The starting design was an 83-residue helical minibinder aimed at a HEPN domain-containing protein from a Candidatus Woesearchaeota archaeon. All structures and binding effects described here were computed, not measured.

Target: MNEAVNEYLMKAKQEMKRVDHIYWVSLKYTRTVDVIRNAIERMLNVLFFAVDCFLAYAMKQGKIENIPATPIQKAELAKRILSEADKSELADGIDFYLFLRKLLKAPFSREDEYRKTVRMIVDLEGKYVSVDLEELANYYAKVKAFLSAIEDIVKCEEVL

Starting binder: SQRAFLEEAYRRLKAIQAAQKRDPNASENAKRVTKVALITIKGWMKGKYTPQDALLALEDFLKLGAGENPDLGRLYREVRRQL

A model of the two together, with the target as the first chain:
Amino acid sequence: MNEAVNEYLMKAKQEMKRVDHIYWVSLKYTRTVDVIRNAIERMLNVLFFAVDCFLAYAMKQGKIENIPATPIQKAELAKRILSEADKSELADGIDFYLFLRKLLKAPFSREDEYRKTVRMIVDLEGKYVSVDLEELANYYAKVKAFLSAIEDIVKCEEVL
Amino acid sequence: SQRAFLEEAYRRLKAIQAAQKRDPNASENAKRVTKVALITIKGWMKGKYTPQDALLALEDFLKLGAGENPDLGRLYREVRRQL
């Protein structure tokens, strides 16, 4: 495996261990919006490094000659490559990454902290998104699946 | 060493927890942070985590209590120096 590809994969997996601890341990004992936000921050880092891993792999395969500088440009490039390779579910995972970025930046309020019904209410440009434990579980599953799929692509040396 | 630091951190967190139990004004959030930190180090002692993984987990959680308990704040900054 290419040295850069492996480095980004290892960074993504390290961030995933941090997600796992927040999700399985911290939330069990401290059901607050701060903990929900910490989990999402680490999920974003997983996806950030997974995108870098994928782009390094795509460059090694000759699909691209250079990698853009900003996270959003990287995400858009990765989405295009994934779509062209008929990996539409992974391309949708890029949209999810961009959604989480907006979610963390948006104004939010807190409800039912320290209870099973804890939730972060996010104002996404006038439309409200409720992030409770069930929704956070959905995010966790999507992040884990995306990282696993990127790992499979690079370890199996799939032709893009 | 990171292992020696984690052993000392465990003793300090036990002392912090004892002080919090005696303090009727102790922050509920800070008490929960202390509890999760102790659980994290116990996980390391049981072989669930490497020293580095345990320190990263402590960094993530101790910062939430750093402003609410001075001893947690000091430990948070020390954890960051280990990383």

The binder lay against a mostly helical site. On its second helix, K35, V36 and I39 packed against target Y29, R32 reached target Y29, T30 and Y114, and T40 hydrogen-bonded to target H21. On its third helix, D53, E59 and D60 formed salt bridges with a basic patch comprising target K17, R18 and R42.

Each trial edited the running best, initially this design, and edits were discarded unless noted.

## Trial 1: A19R/K46A

Neither A19, in the binder's first helix, nor K46, in its second, steadily contacted the target. A19R/K46A was expected to leave affinity intact. The new side chains made no steady contact either, which probably explains the tolerance.

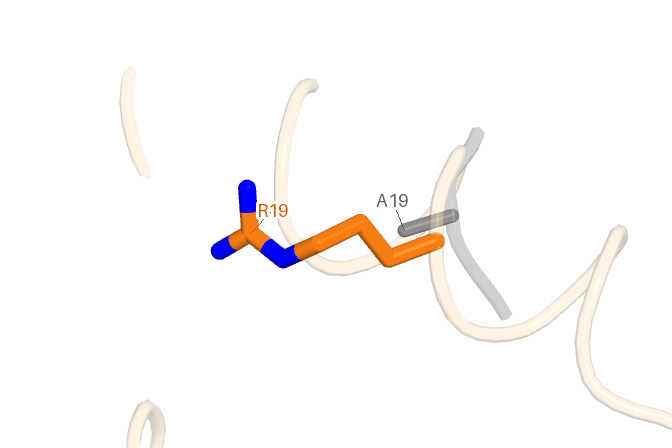
A19R, with no target residue near enough to draw; close-ups show old side chains gray, new ones orange and target residues blue. Each close-up shows one of several predicted models, with close polar atoms joined by dashes; the discussion ignores those that don't recur across predictions.

## Trial 2: N29V/R32V

Binder N29 grazed target T30 and Y114, while R32 packed on both and hydrogen-bonded to the target's Y29 backbone. Under N29V/R32V, the predicted interaction was strongly disfavored. V29 only brushed Y114, and V32 kept just T30. Binder K63 also lost its salt bridge to target E41. Valine may be too short at 32, though either edit could be responsible.

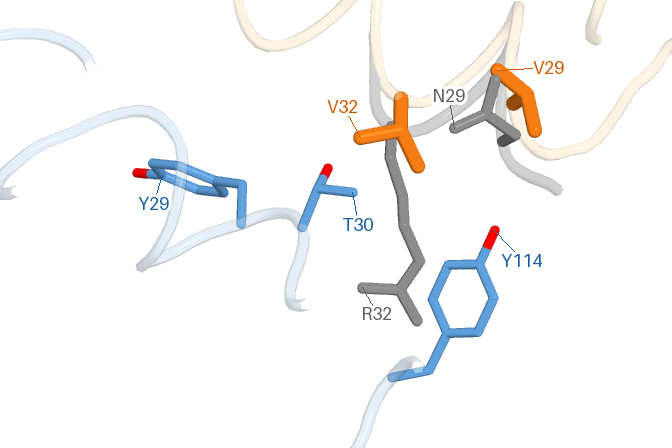
R32V and N29V with target Y29, T30 and Y114.

## Trial 3: A57F

A57, in the binder's third helix, touched only target H21. After A57F, computed affinity was much higher, and the variant became the running best. F57 packed against target K17, R18 and H21, its broad ring probably covering the histidine and the greasy stems of the basic side chains. Binder E28 also gained packing on target Y114, and D53 a hydrogen bond to target Q14.

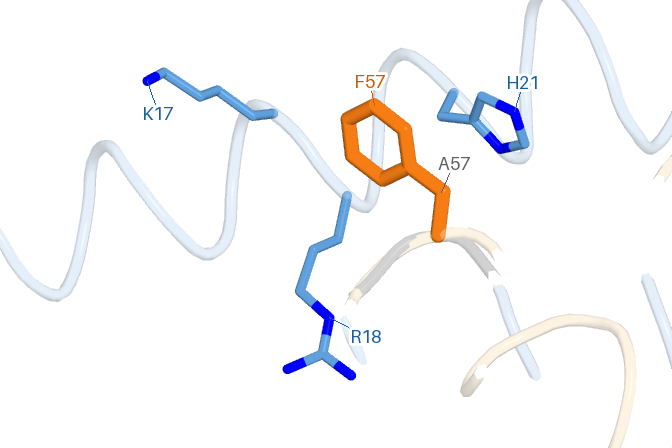
A57F with target K17, R18 and H21.

## Trial 4: F57A/F61D

Binder F57 covered target K17, R18 and H21, and F61 rested on target S26 and T30. The model marked F57A/F61D as probably neutral. A57 retained only H21, but binder D61 and Y49 both gained hydrogen bonds to that histidine. These bonds may have offset the missing ring.

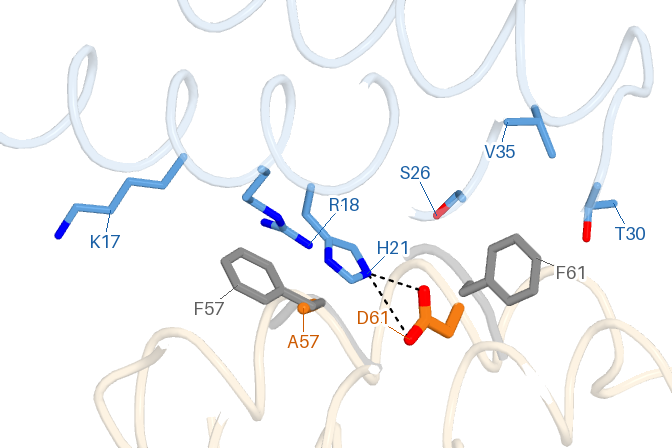
F61D and F57A with target K17, R18, H21, S26, T30 and V35.

## Trial 5: E28D/D53S

Binder E28 packed on target Y114, while D53 hydrogen-bonded to target Q14 and paired with K17. Relative to the running best, E28D/D53S made the predicted interaction weaker. D28 had no steady contact, and S53 kept the hydrogen bond but not the salt bridge. Shorter reach at 28, lost charge at 53 or both may have mattered.

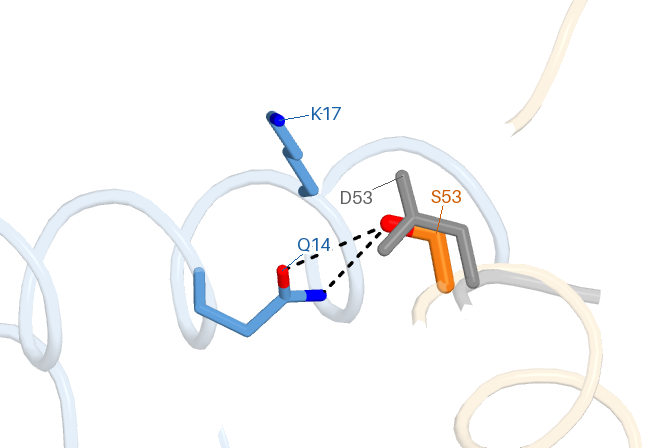
D53S with target Q14 and K17.

## Trial 6: F57D/L64M

Binder F57 lay against target K17, R18 and H21, and L64 against target V35. Modeling suggested that, upon F57D/L64M, the binder lost much of its affinity. No reliable bound arrangement emerged, so contacts could not explain the loss or apportion it between the edits.

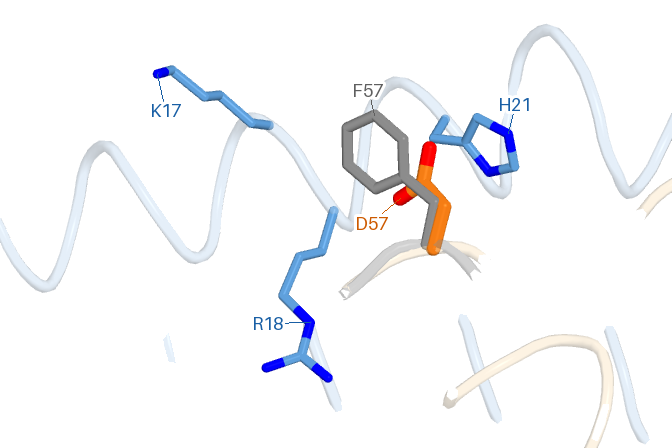
F57D, laid onto the earlier design's pose, with target K17, R18 and H21.

## Trial 7: N29E/F61E

Binder N29 skimmed target T30 and Y114, and F61 packed on target S26 and T30. N29E/F61E was expected to leave affinity about the same. E29 hydrogen-bonded to target Y114 and E61 to H21, while binder R32 and D53 lost their hydrogen bonds. Gains and losses may have balanced.

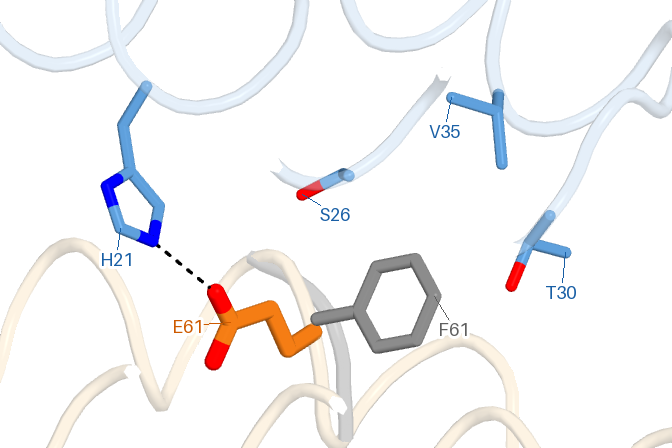
F61E with target H21, S26, T30 and V35.

## Trial 8: N29L/F57D

Binder N29 lightly touched target T30 and Y114, while F57 spanned target K17, R18 and H21. Under N29L/F57D, the modeled interaction was heavily disfavored. Again the binder could not be placed with confidence. F57D was common to this trial and trial 6, suggesting that aspartate cannot replace the ring, even beside positive charges.

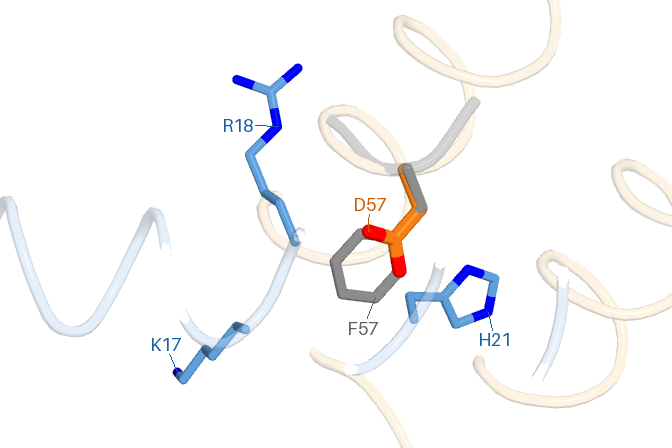
F57D with target K17, R18 and H21.

## Trial 9: N29E/D53E

Binder N29 sat loosely by target T30 and Y114, and D53 engaged target Q14 and K17. After N29E/D53E, predicted affinity was lower. E53 kept the K17 salt bridge but lost Q14. E29 hydrogen-bonded to target Y114 but approached the like charge of target D34, and binder R32 lost its bond to target Y29. Repulsion or the lost bonds could account for the decline.

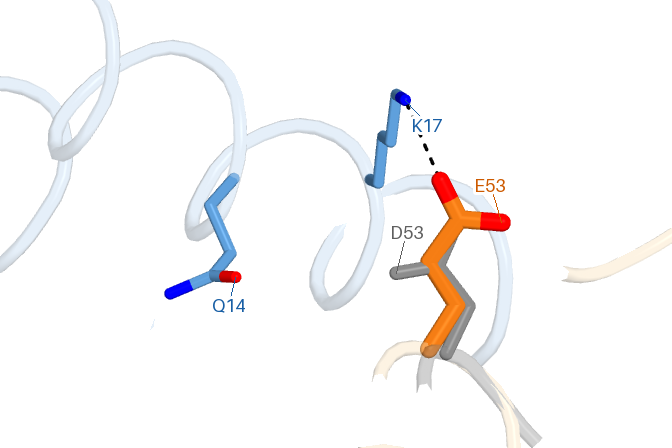
D53E with target Q14 and K17.

## Trial 10: F57I

The binder's F57 ring contacted target K17, R18 and H21. F57I was assessed computationally as probably a much worse binder. I57 reached only H21, and packing elsewhere loosened, including that of binder V36 on target S26. This lone edit suggested that hydrophobicity was insufficient without the ring's breadth.

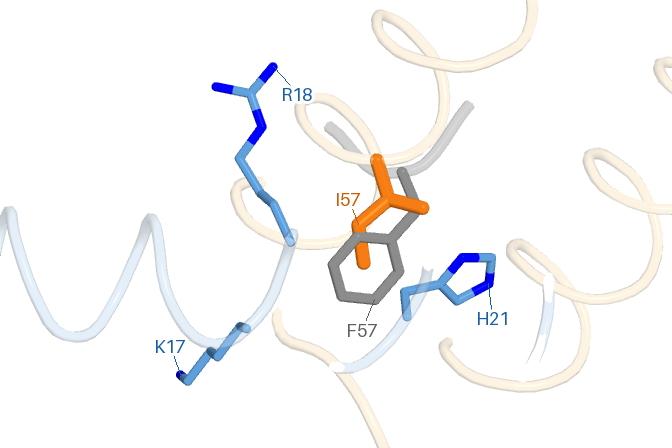
F57I with target K17, R18 and H21.

## Trial 11: E28R/F61I

Binder E28 leaned on target Y114, and F61 on target S26 and T30. Compared with the running best, E28R/F61I made the predicted interaction stronger, and both edits were carried forward. R28 still packed on Y114, while I61 only grazed target H21 and S26. Binder N29 gained a backbone hydrogen bond to Y114, and Y49 packed on and hydrogen-bonded to H21. The benefit may have come through these neighbors, but neither edit was tested alone.

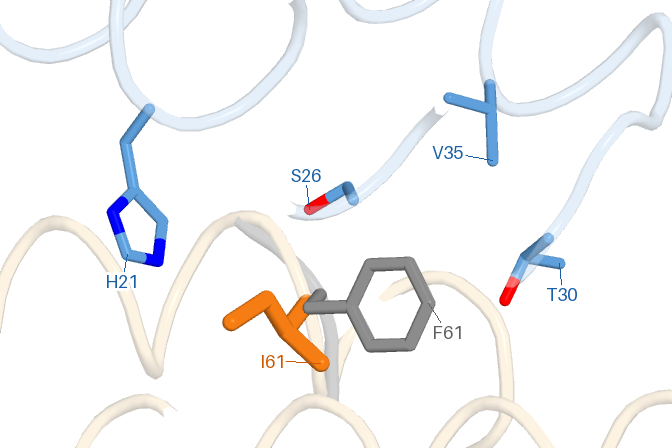
F61I with target H21, S26, T30 and V35.

## Trial 12: D60Y

Binder D60 formed salt bridges with target R18 and R42, packed on I22 and made a backbone hydrogen bond to N38. Modeling suggested that D60Y sharply reduced affinity. Y60 packed on and hydrogen-bonded to target H21, I22 and S26, but the salt bridges vanished, as did binder Y49's bond to H21. The new contacts apparently could not replace charge pairing with the arginines.

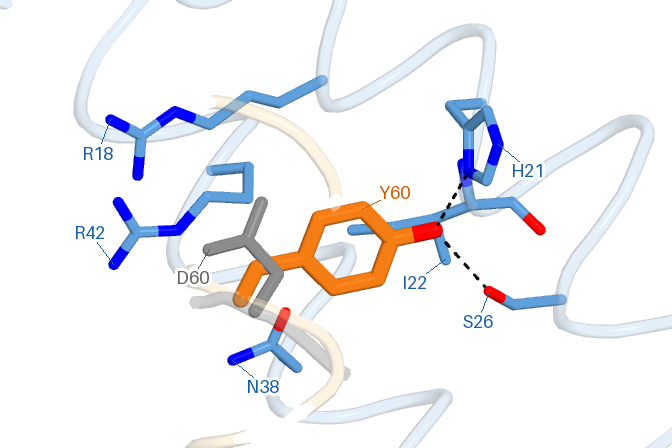
D60Y with target R18, H21, I22, S26, N38 and R42.

## Trial 13: R32L

Binder R32 hydrogen-bonded to the target's Y29 backbone and packed on T30 and Y114. R32L was expected to preserve affinity. L32 lost the hydrogen bond but kept the packing, including the Y114 contact that valine had missed. Reach therefore seemed more important here than charge.

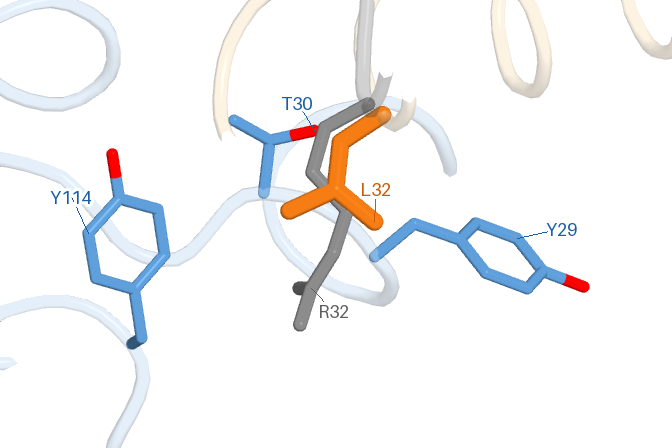
R32L with target Y29, T30 and Y114.

## Trial 14: R32K/D53S

Binder R32 contacted target Y29, T30 and Y114, and D53 held target Q14 and K17. Under R32K/D53S, the predicted interaction was essentially unaffected. K32 reproduced the arginine's contacts, whereas S53 barely reached its partners. The K17 salt bridge appeared dispensable here, hinting that E28D contributed to the loss in trial 5.

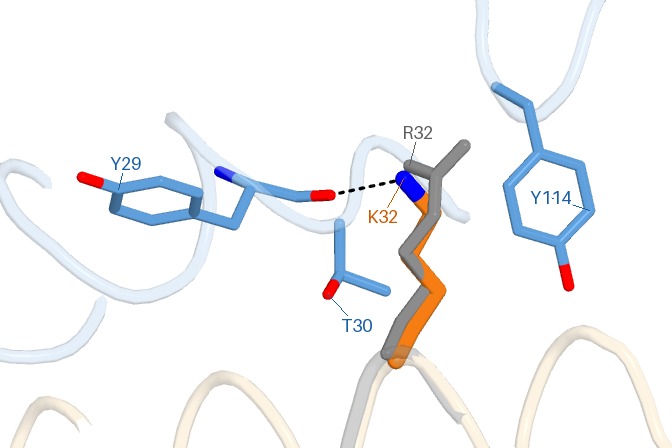
R32K with target Y29, T30 and Y114.

## Trial 15: N29F/D60S

Binder N29 made a backbone hydrogen bond to target Y114, and D60 bridged target R18 and R42. After N29F/D60S, computed affinity was lower. F29 packed instead on target T30, T32 and D34, while S60 made only a hydrogen bond to R18. Losing the acid was a plausible cause, as with D60Y, though N29F may have contributed.

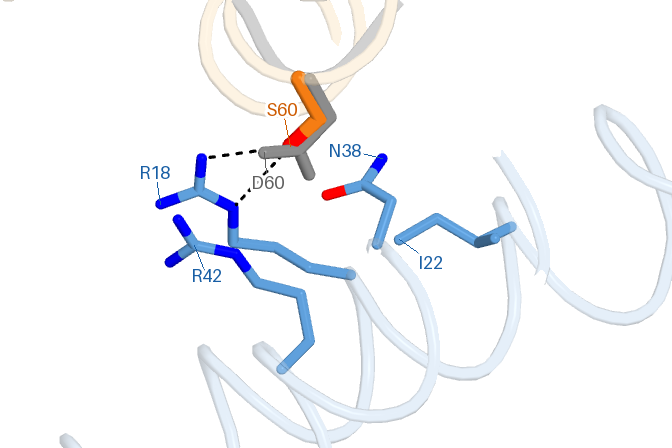
D60S with target R18, I22, N38 and R42.

## Trial 16: K46E/K63R

Binder K46 had no steady partner, and K63 now only brushed target E41. The prediction for K46E/K63R was a probably neutral change. E46 remained out of contact, while R63 paired with E41 and hydrogen-bonded to target N38. These bonds may have added little because water competes for exposed polar groups.

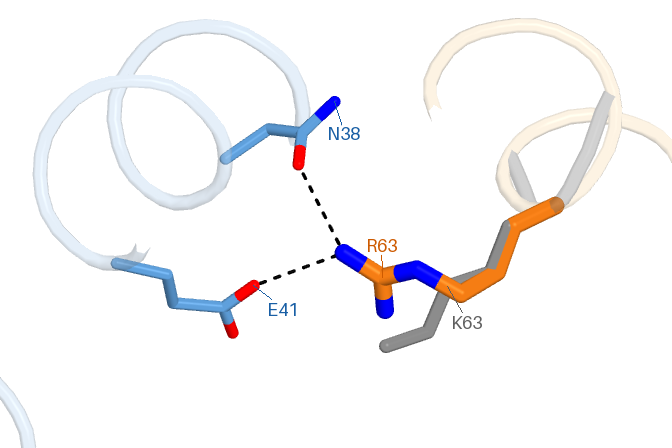
K63R with target N38 and E41.

## Trial 17: F57S/E59Q

Binder F57 packed on target K17, R18 and H21, and E59 formed a salt bridge with R18. Relative to the running best, F57S/E59Q made the modeled interaction far weaker. S57 touched only H21, Q59 scarcely met R18, and binder D60 lost target I22 and R42. Removing both ring and charge probably loosened the hold on the basic patch.

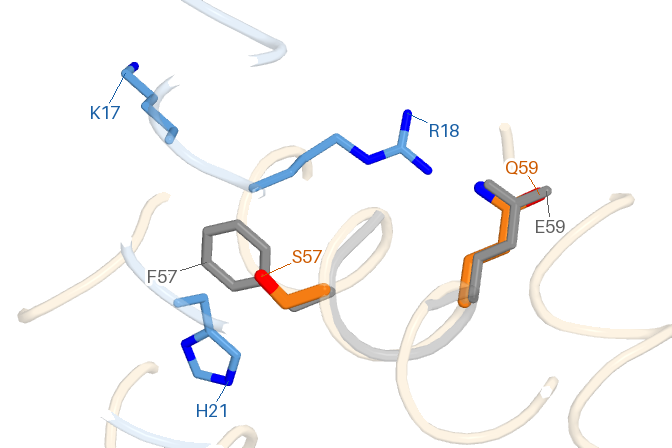
F57S and E59Q with target K17, R18 and H21.

## Trial 18: K35H/K63Q

Binder K35 packed on target Y29, and K63 skimmed target E41. Modeling suggested that, upon K35H/K63Q, the binder retained its affinity. H35 still packed on Y29, and Q63 made no steady contact. Neither positive charge seemed necessary.

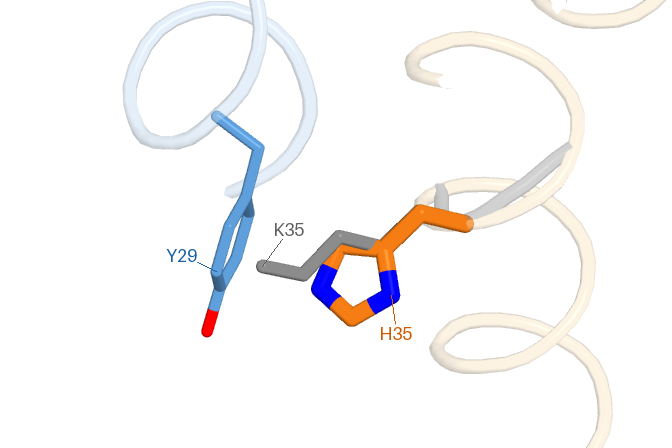
K35H with target Y29.

## The final design

The best design came from trial 11 and carried E28R/A57F/F61I. It was predicted to bind far better than the start, with a confidently modeled interface.

Final binder: SQRAFLEEAYRRLKAIQAAQKRDPNASRNAKRVTKVALITIKGWMKGKYTPQDALLFLEDILKLGAGENPDLGRLYREVRRQL

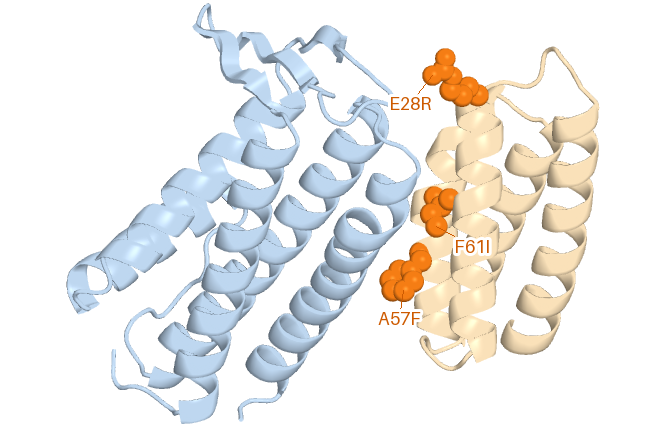
The final complex, with the target pale blue, the binder pale orange and side chains differing from the start as orange spheres.

The predictions favored a broad ring at binder position 57, against target K17, R18 and H21, and an acid at 60, between target R18 and R42. They also favored keeping side chains long enough to reach target Y114 at 28 and 32, where arginine, lysine and leucine all served at the latter. Isoleucine at 61 was favored together with R28. Binder V36 and I39 on target Y29, T40 and Y49 on H21, and E59 on R18 supported the interface, but none was tested alone. Binder positions 19, 46 and 63 appeared tolerant.

The models argued against replacing F57 with a smaller side chain, a loss offset only when F61D accompanied alanine. They also disfavored removing the acid at 60 and, less certainly, shortening 28 or 32 or placing an acid close to target D34.